# Substitutions in a minibinder against an Asgard C_GCAxxG_C_C family protein

The target was a C_GCAxxG_C_C family protein from the Asgard group.

Target sequence: METDGELSFNCAESVIIKTRRDLQLDEIDTSCMQVASVLGGGIAGSGRVCGAVTGGVMCLGVLLGTTGTEIPAEFNRKRNQARNIIGRFLEDFATAWGTTTCRYLRAMDKGKREPAGTQRGEKNEGEFHCEEYVQWVFEWLKDYLNQ

Starting binder: RRRRRRRRRRRGSSEELRERLRTLRRLLRAVKYLYREAMEKKANGEAVSEEEIRDLINEILNTEYQIKQLRRALQ

Here is the predicted structure of the unmutated complex.
Amino acid sequence: METDGELSFNCAESVIIKTRRDLQLDEIDTSCMQVASVLGGGIAGSGRVCGAVTGGVMCLGVLLGTTGTEIPAEFNRKRNQARNIIGRFLEDFATAWGTTTCRYLRAMDKGKREPAGTQRGEKNEGEFHCEEYVQWVFEWLKDYLNQ
Amino acid sequence: RRRRRRRRRRRGSSEELRERLRTLRRLLRAVKYLYREAMEKKANGEAVSEEEIRDLINEILNTEYQIKQLRRALQ
Repeated sequence: METDGELSFNCAESVIIKTRRDLQLDEIDTSCMQVASVLGGGIAGSGRVCGAVTGGVMCLGVLLGTTGTEIPAEFNRKRNQARNIIGRFLEDFATAWGTTTCRYLRAMDKGKREPAGTQRGEKNEGEFHCEEYVQWVFEWLKDYLNQ
Repeated sequence: RRRRRRRRRRRGSSEELRERLRTLRRLLRAVKYLYREAMEKKANGEAVSEEEIRDLINEILNTEYQIKQLRRALQ
């Protein structure tokens, strides 16, 4: 139901907030938060691409994406370069965790406990925050920026 | 404190492939569990997306394929 006035951020929002704060990416603004707000739960709760992953893609987009103001040759070069880097990010994530799909990641985390006896009192934190994925994405971005 | 990556370089082949294989096996188990859960819901008359069922089947097949390829690479 209603929380006691504390905001509960999804995994995409968490990546955005952590990256802006800890990597000082001032280009991340309120519009980025608006976009991230609908990416939780694997894009609008659908269990698709993990919010930590889409949040990371947003950060890379802010760093590498096109603005629509470039001349055609520059536009194409920037887009292709950004896609190559994001592709590596996605491959690295999938290699580390097996998948980028939110519902599968959640199921893998539950399977780390007892197979059939998944604990009912598995913390009343309500939702799976993907904190280890958020941290992984943050570290990947940090490493990328230090190149 | 920054950690050097000395240890990871040593395992560019067999160890890295074995870790990947362990991860894929956990994924396969998880997706099969989700598939069984979806089929149980359907049998109980609950609404289950046909797209979701197809996605689960495809993920099982893709994961099994990847496991097979990694096992061959470890030979």

Every structure and change in binding described here was computed, not measured.

## Round 1: E52M

E52M likely left complex formation unaffected. Binder E52, on helix 3, only grazed target R103, and methionine did the same. With so little contact, its charge seemed to matter little, and the starting design remained the baseline.

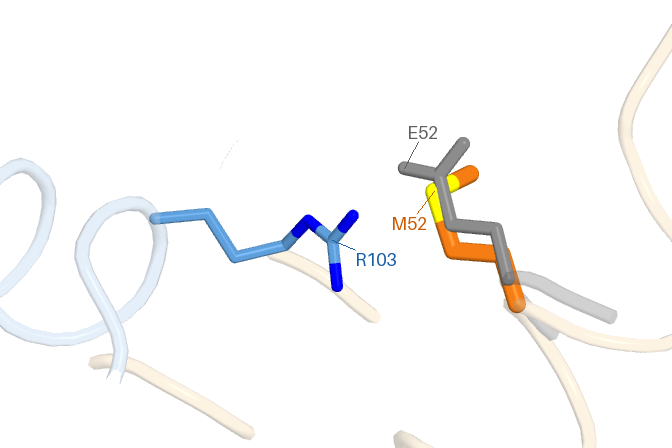
E52M is shown near target R103, with the old side chain gray, the new one orange and target residues blue. Each close-up shows one of several predicted models, with close polar atoms joined by dashes; the description keeps to bonds found in a majority of the models.

## Round 2: L27A

In predicted binding, L27A was a large step backward from the baseline. Binder L27, on helix 2, had nestled against target G98, T99, Y104 and M108. With alanine, no reliable bound arrangement emerged. A methyl group probably could not fill the space that leucine occupied, and L27 was retained.

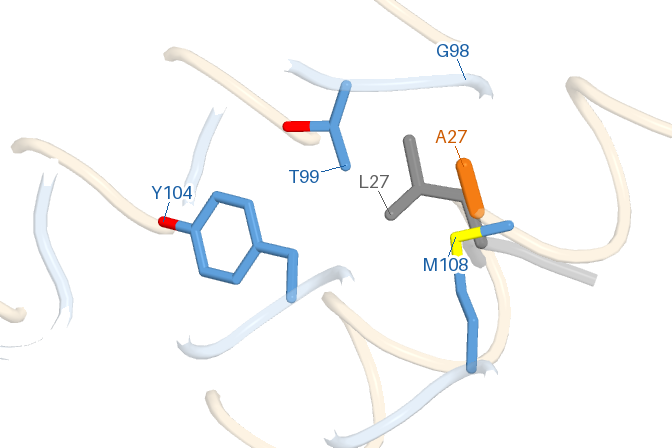
L27A is shown with target G98, T99, Y104 and M108.

## Round 3: L24F/L27F/V31P/E51A

The binder was changed by L24F/L27F/V31P/E51A, and severe impairment of binding was predicted. Binder L24 had brushed target G98, L27 had filled its patch, V31 had leaned on target Y104, and E51 had formed a salt bridge with target R48. The variant could not be placed with confidence and was dropped. Proline may have distorted helix 2, the rings may have crowded the interface, and alanine could not keep the salt bridge, but these effects were not separable.

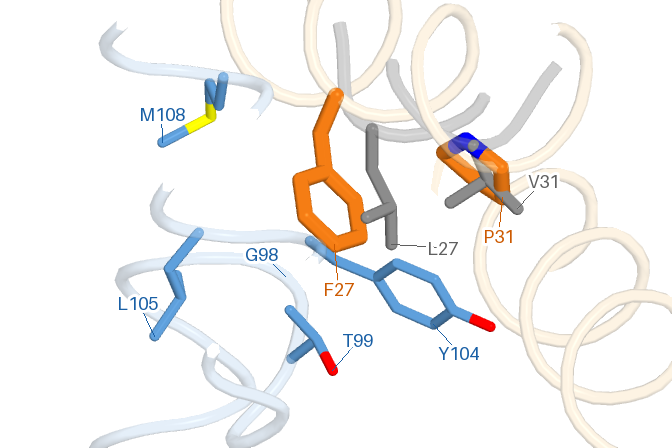
L27F/V31P is shown with target G98, T99, Y104, L105 and M108.

## Round 4: L27M

L27M likely disfavored complex formation strongly and was discarded. Methionine reached the same target residues as leucine, although binder L56 lost contact with target Y104. Since both a small and a flexible nonpolar replacement fared badly, the site appeared to depend on leucine's particular branched shape.

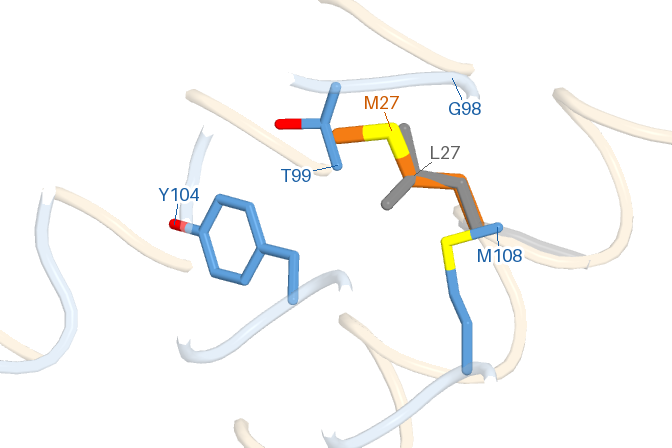
L27M is shown with target G98, T99, Y104 and M108.

## Round 5: R20H

For predicted binding, R20H was neither a gain nor a loss. Binder R20, on helix 2, had rested against target T95. Histidine preserved that contact and added a hydrogen bond to the T95 backbone. Such a bond may only replace one made with water, which could explain the lack of benefit. The baseline stood.

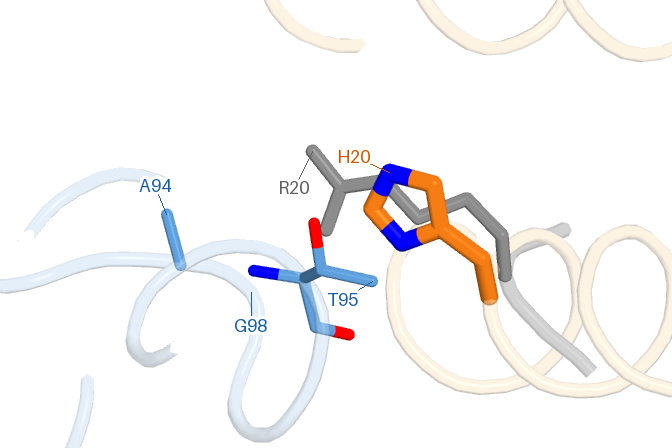
R20H is shown with target A94, T95 and G98.

## Round 6: R20I/L27I/L34T/E59I

After R20I/L27I/L34T/E59I, binding was predicted to be greatly impaired. Besides the binder's R20 and L27 contacts, this altered L34, which had lain against target Y104 and A107, and E59, which had also met Y104. No dependable complex was modelled, and the set was dropped. Isoleucine branches closer to the backbone than leucine and may have fitted position 27 poorly, though any of the substitutions could have contributed.

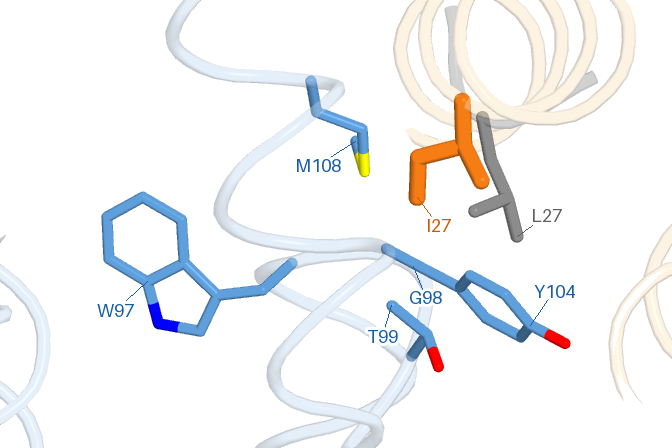
L27I is shown with target W97, G98, T99, Y104 and M108, with the variant laid onto the earlier design's pose.

## Round 7: G12M/R26E/L56Y/L70V

G12M/R26E/L56Y/L70V likely favored complex formation and became the baseline. Binder M12, in a loop, gained a contact with target T95. R26E removed a positive charge from beside target K112, plausibly easing repulsion, although the glutamate only skimmed K112 and M108. On helix 3, binder Y56 covered target R103 as well as Y104, while position 70 stayed clear of the target. Binder R20 also gained a hydrogen bond to the T95 backbone. The credit belonged to the set as a whole.

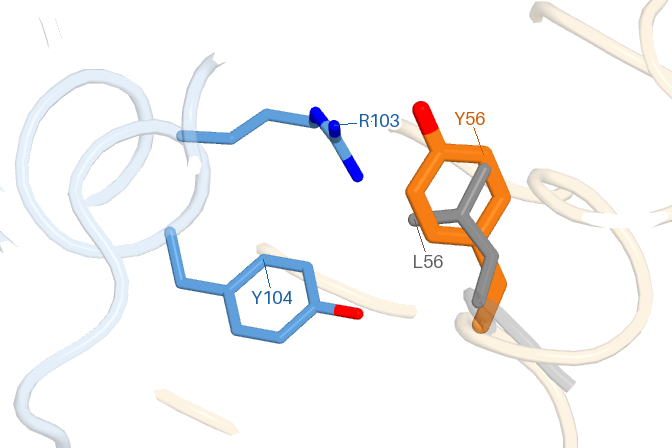
L56Y is shown with target R103 and Y104.

## Round 8: R9H/E26D/E59M

In terms of predicted binding, R9H/E26D/E59M fell behind the baseline and was not kept. The binder's loop residue R9 had formed a salt bridge with target E91, which histidine lost. Binder D26 sat more snugly against target M108 and K112, and M59 still met Y104. Losing the charge at 9 or 59 may have outweighed the closer fit at 26.

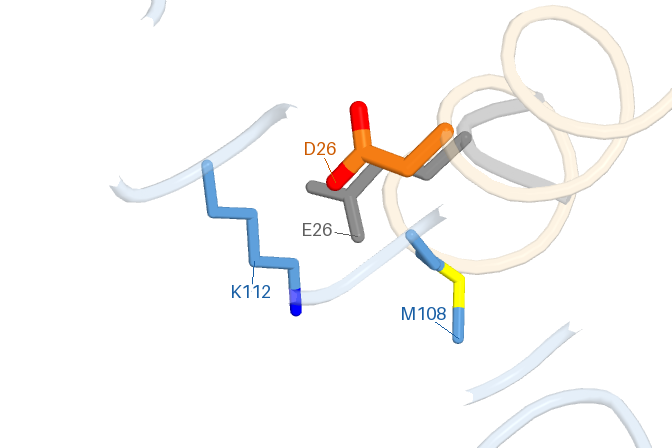
E26D is shown with target M108 and K112.

## Round 9: E26Y/L34W/Y56M

With E26Y/L34W/Y56M, a steep decline in binding was predicted. Binder E26 had been peripheral, but L34 and Y56 had both pressed against target R103 and Y104, with L34 also reaching A107. The variant had no credible placement and was discarded. Tryptophan may have been too bulky there, although it was never tested alone.

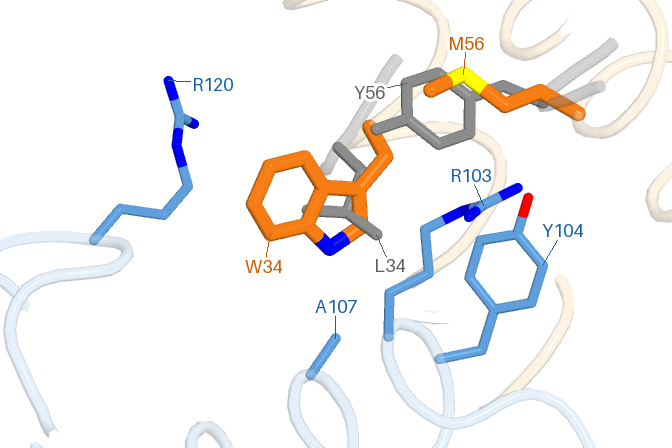
L34W/Y56M is shown with target R103, Y104, A107 and R120.

## Round 10: E26R/D55G/E59R

E26R/D55G/E59R likely disfavored complex formation, so the baseline held. Binder R26 lay against target M108, G55 grazed Y104 as aspartate had, and R59 kept its Y104 contact. Binder R20 lost a hydrogen bond to the backbone of target A94. Each substitution made the binder more positive, probably a poor match for a surface bearing R103 and K112. Glycine may also have loosened helix 3.

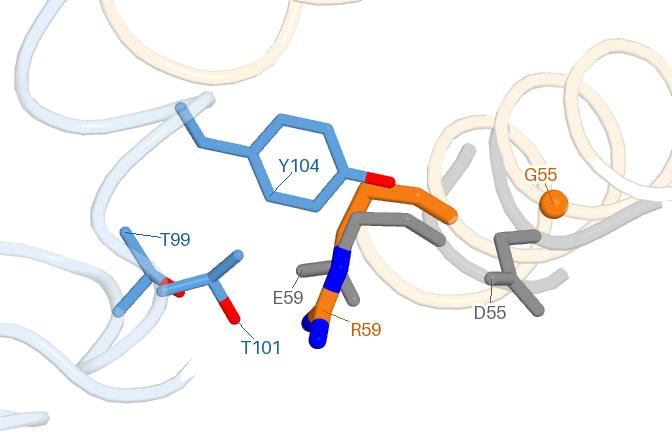
D55G/E59R is shown with target T99, T101 and Y104.

## Round 11: R20Y

In predicted binding, R20Y was an improvement and became the baseline. Binder R20 had hydrogen-bonded to the backbone of target A94 and T95. Tyrosine gave up those bonds while staying against T95. Its broad ring may have covered that surface better than flexible arginine or the smaller histidine, though the contacts alone did not explain the gain.

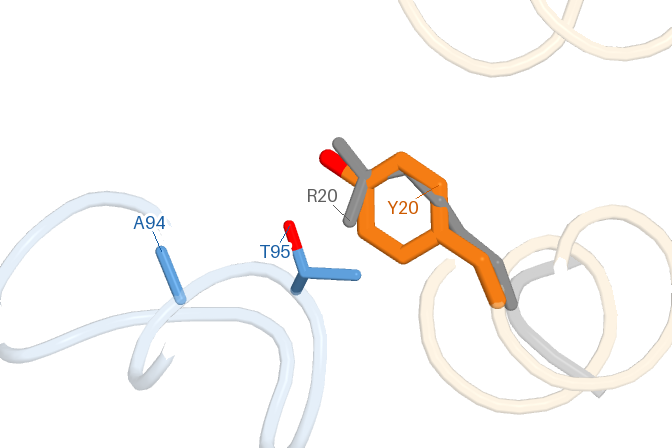
R20Y is shown with target A94 and T95.

## Round 12: E59R

The binder was changed by E59R alone, and a large loss of binding was predicted. Arginine met target Y104 just as glutamate had, so the contacts offered no explanation. Charge reversal on a face approaching target R103 was a plausible cause. E59 was retained.

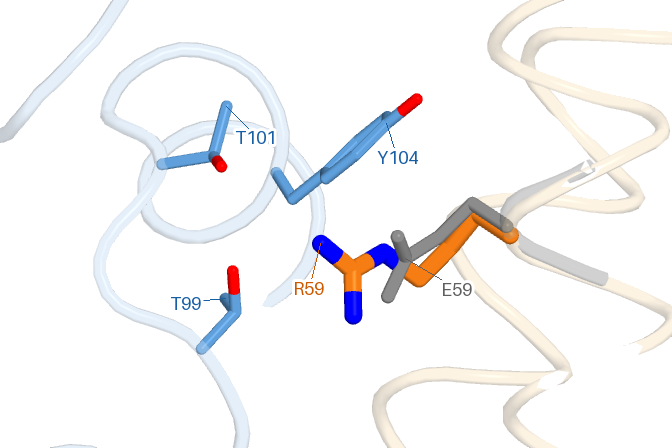
E59R is shown with target T99, T101 and Y104.

## Round 13: T23I/L27Q/D55L/E59F

T23I/L27Q/D55L/E59F likely worked strongly against complex formation. Binder T23 had rested on target W97, while L27, E59 and, more lightly, D55 had touched Y104. No trustworthy complex emerged, and the set was dropped. A polar amide at 27 and the loss of acidic groups from helix 3 were both suspects, leaving the effect of T23I unknown.

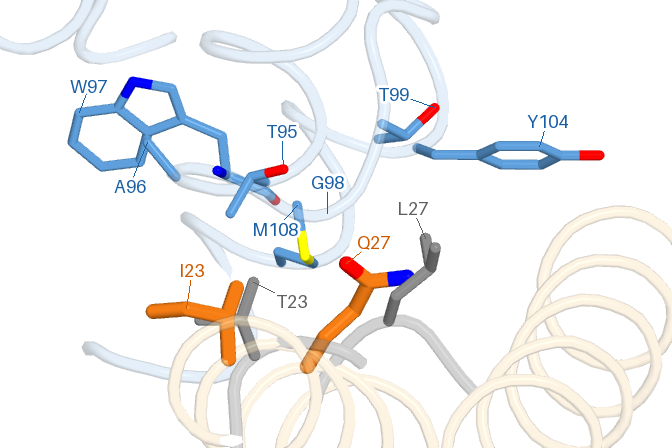
T23I/L27Q is shown with target T95, A96, W97, G98, T99, Y104 and M108.

## Round 14: E59Y

For predicted binding, E59Y was a step backward and was not adopted. Tyrosine stayed against target Y104 and added hydrogen bonds to T99 and T101, but binder M12 lost its contact with T95. Every variant replacing E59 had fared worse, suggesting that its negative charge was worth more than these extra bonds.

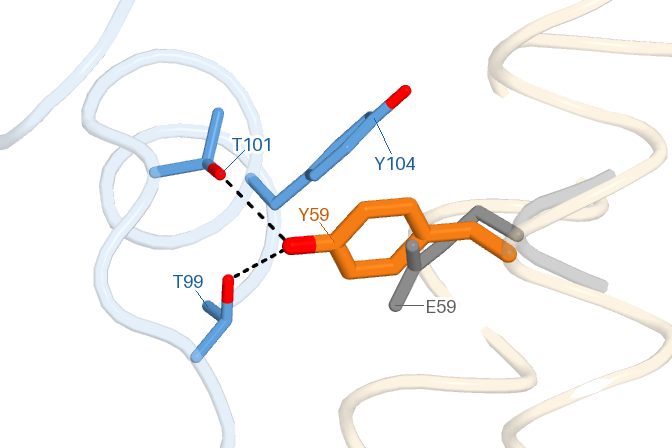
E59Y is shown with target T99, T101 and Y104.

## Round 15: R10K/R29F/Y56D

Following R10K/R29F/Y56D, enhanced binding was predicted, and the set became the baseline. Binder K10 and F29 made no persistent target contact, although R29 had brushed target G111. At binder position 56, tyrosine's packing gave way to a salt bridge with target R103 and hydrogen bonds to Y104 from both side chain and backbone. Binder D55 also gained a backbone hydrogen bond to Y104. This polar network was the likeliest source of the gain, though Y56D was not isolated.

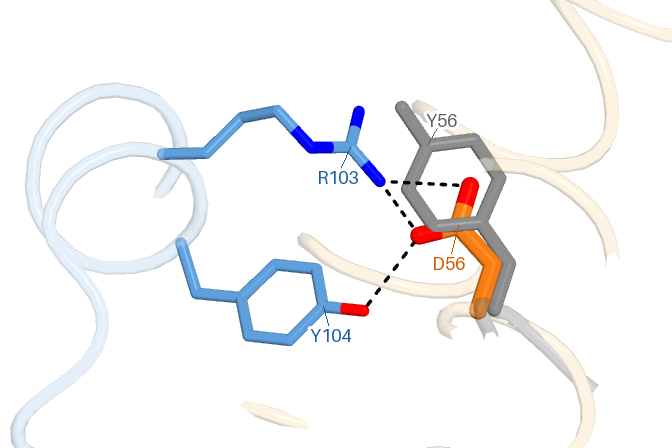
Y56D is shown with target R103 and Y104.

## Round 16: D56G

D56G likely disfavored complex formation sharply. Glycine lost the salt bridge and hydrogen bonds and scarcely reached target Y104. Binder D55 picked up a salt bridge with target R103 but lost its backbone bond to Y104, and binder L34 lost contact with R103. The aspartate appeared to organize this region, although glycine's flexibility may have added to the loss. D56 stayed.

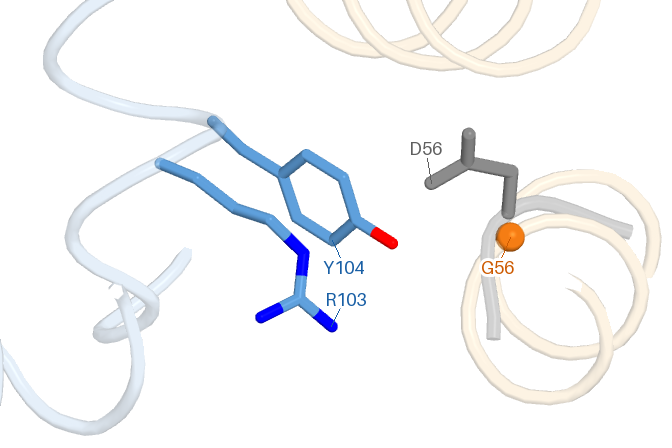
D56G is shown with target R103 and Y104.

## Round 17: R8K

In predicted binding, R8K was level with the baseline and was not kept. Neither side chain at this binder loop position held a lasting target contact. The binder's modelled placement shifted, for no reason evident from the contacts.

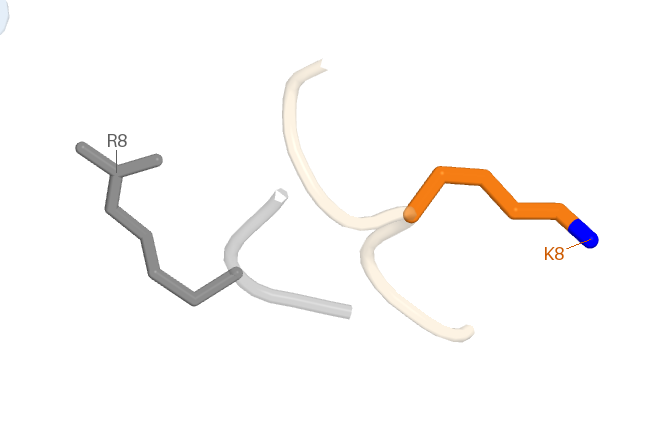
R8K is shown with the old binder laid onto the new pose and no target residue close enough to draw.

## Round 18: R8Q

The binder was changed by R8Q, with no net effect predicted on binding. Glutamine also stayed clear of the target, suggesting that the charge at this position was dispensable. The baseline was unchanged.

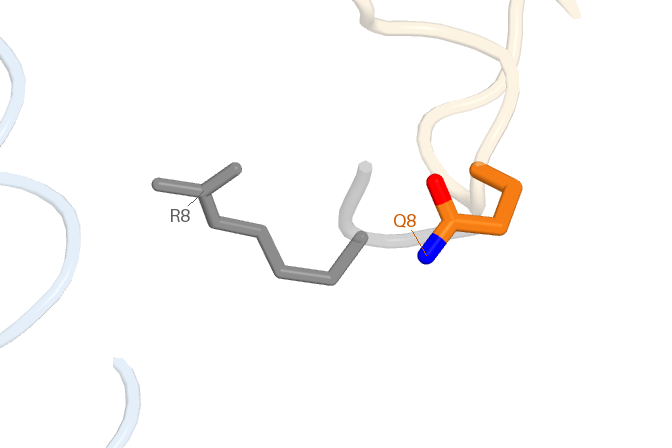
R8Q is shown with the old binder laid onto the new pose and no target residue near enough to draw.

## The resulting design

The best design came from round 15 and differed from the start by R10K/G12M/R20Y/R26E/R29F/L56D/L70V. It had a confidently modelled interface and far better predicted binding than the starting binder.

Final binder: RRRRRRRRRKRMSSEELREYLRTLRELLFAVKYLYREAMEKKANGEAVSEEEIRDDINEILNTEYQIKQVRRALQ

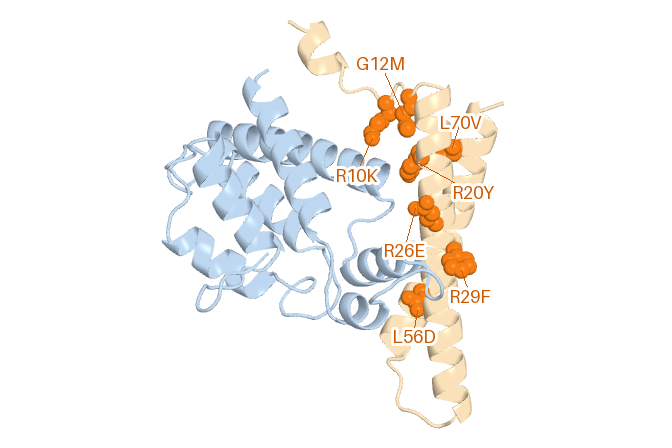
The whole final complex is shown with the target pale blue, the binder pale orange and side chains that differ from the start as orange spheres.

## What this target wants from a binder

The predictions favored a closely fitted nonpolar face on binder helix 2. Leucine at 27, against target G98, T99, Y104 and M108, tolerated neither alanine nor methionine. Binder A30, V31 and L34 extended that face across target R103, Y104, A107 and M108, and T23 met W97, though none was tested individually. Tyrosine was preferred at binder position 20, against target T95, which M12 also reached.

On helix 3, the predictions favored acidic side chains: D56 engaging target R103 and Y104, and E59 beside Y104. In the final model, binder E51 paired with target R48, E52 with R103, and the D55 backbone bonded to Y104.

The predictions argued against reshaping L27, removing the side chain at 56 or replacing E59, especially with arginine. More tentatively, they discouraged positive charge near target K112 and proline or much bulkier residues in the middle of the helix 2 face. An added hydrogen bond was not enough by itself to improve predicted binding.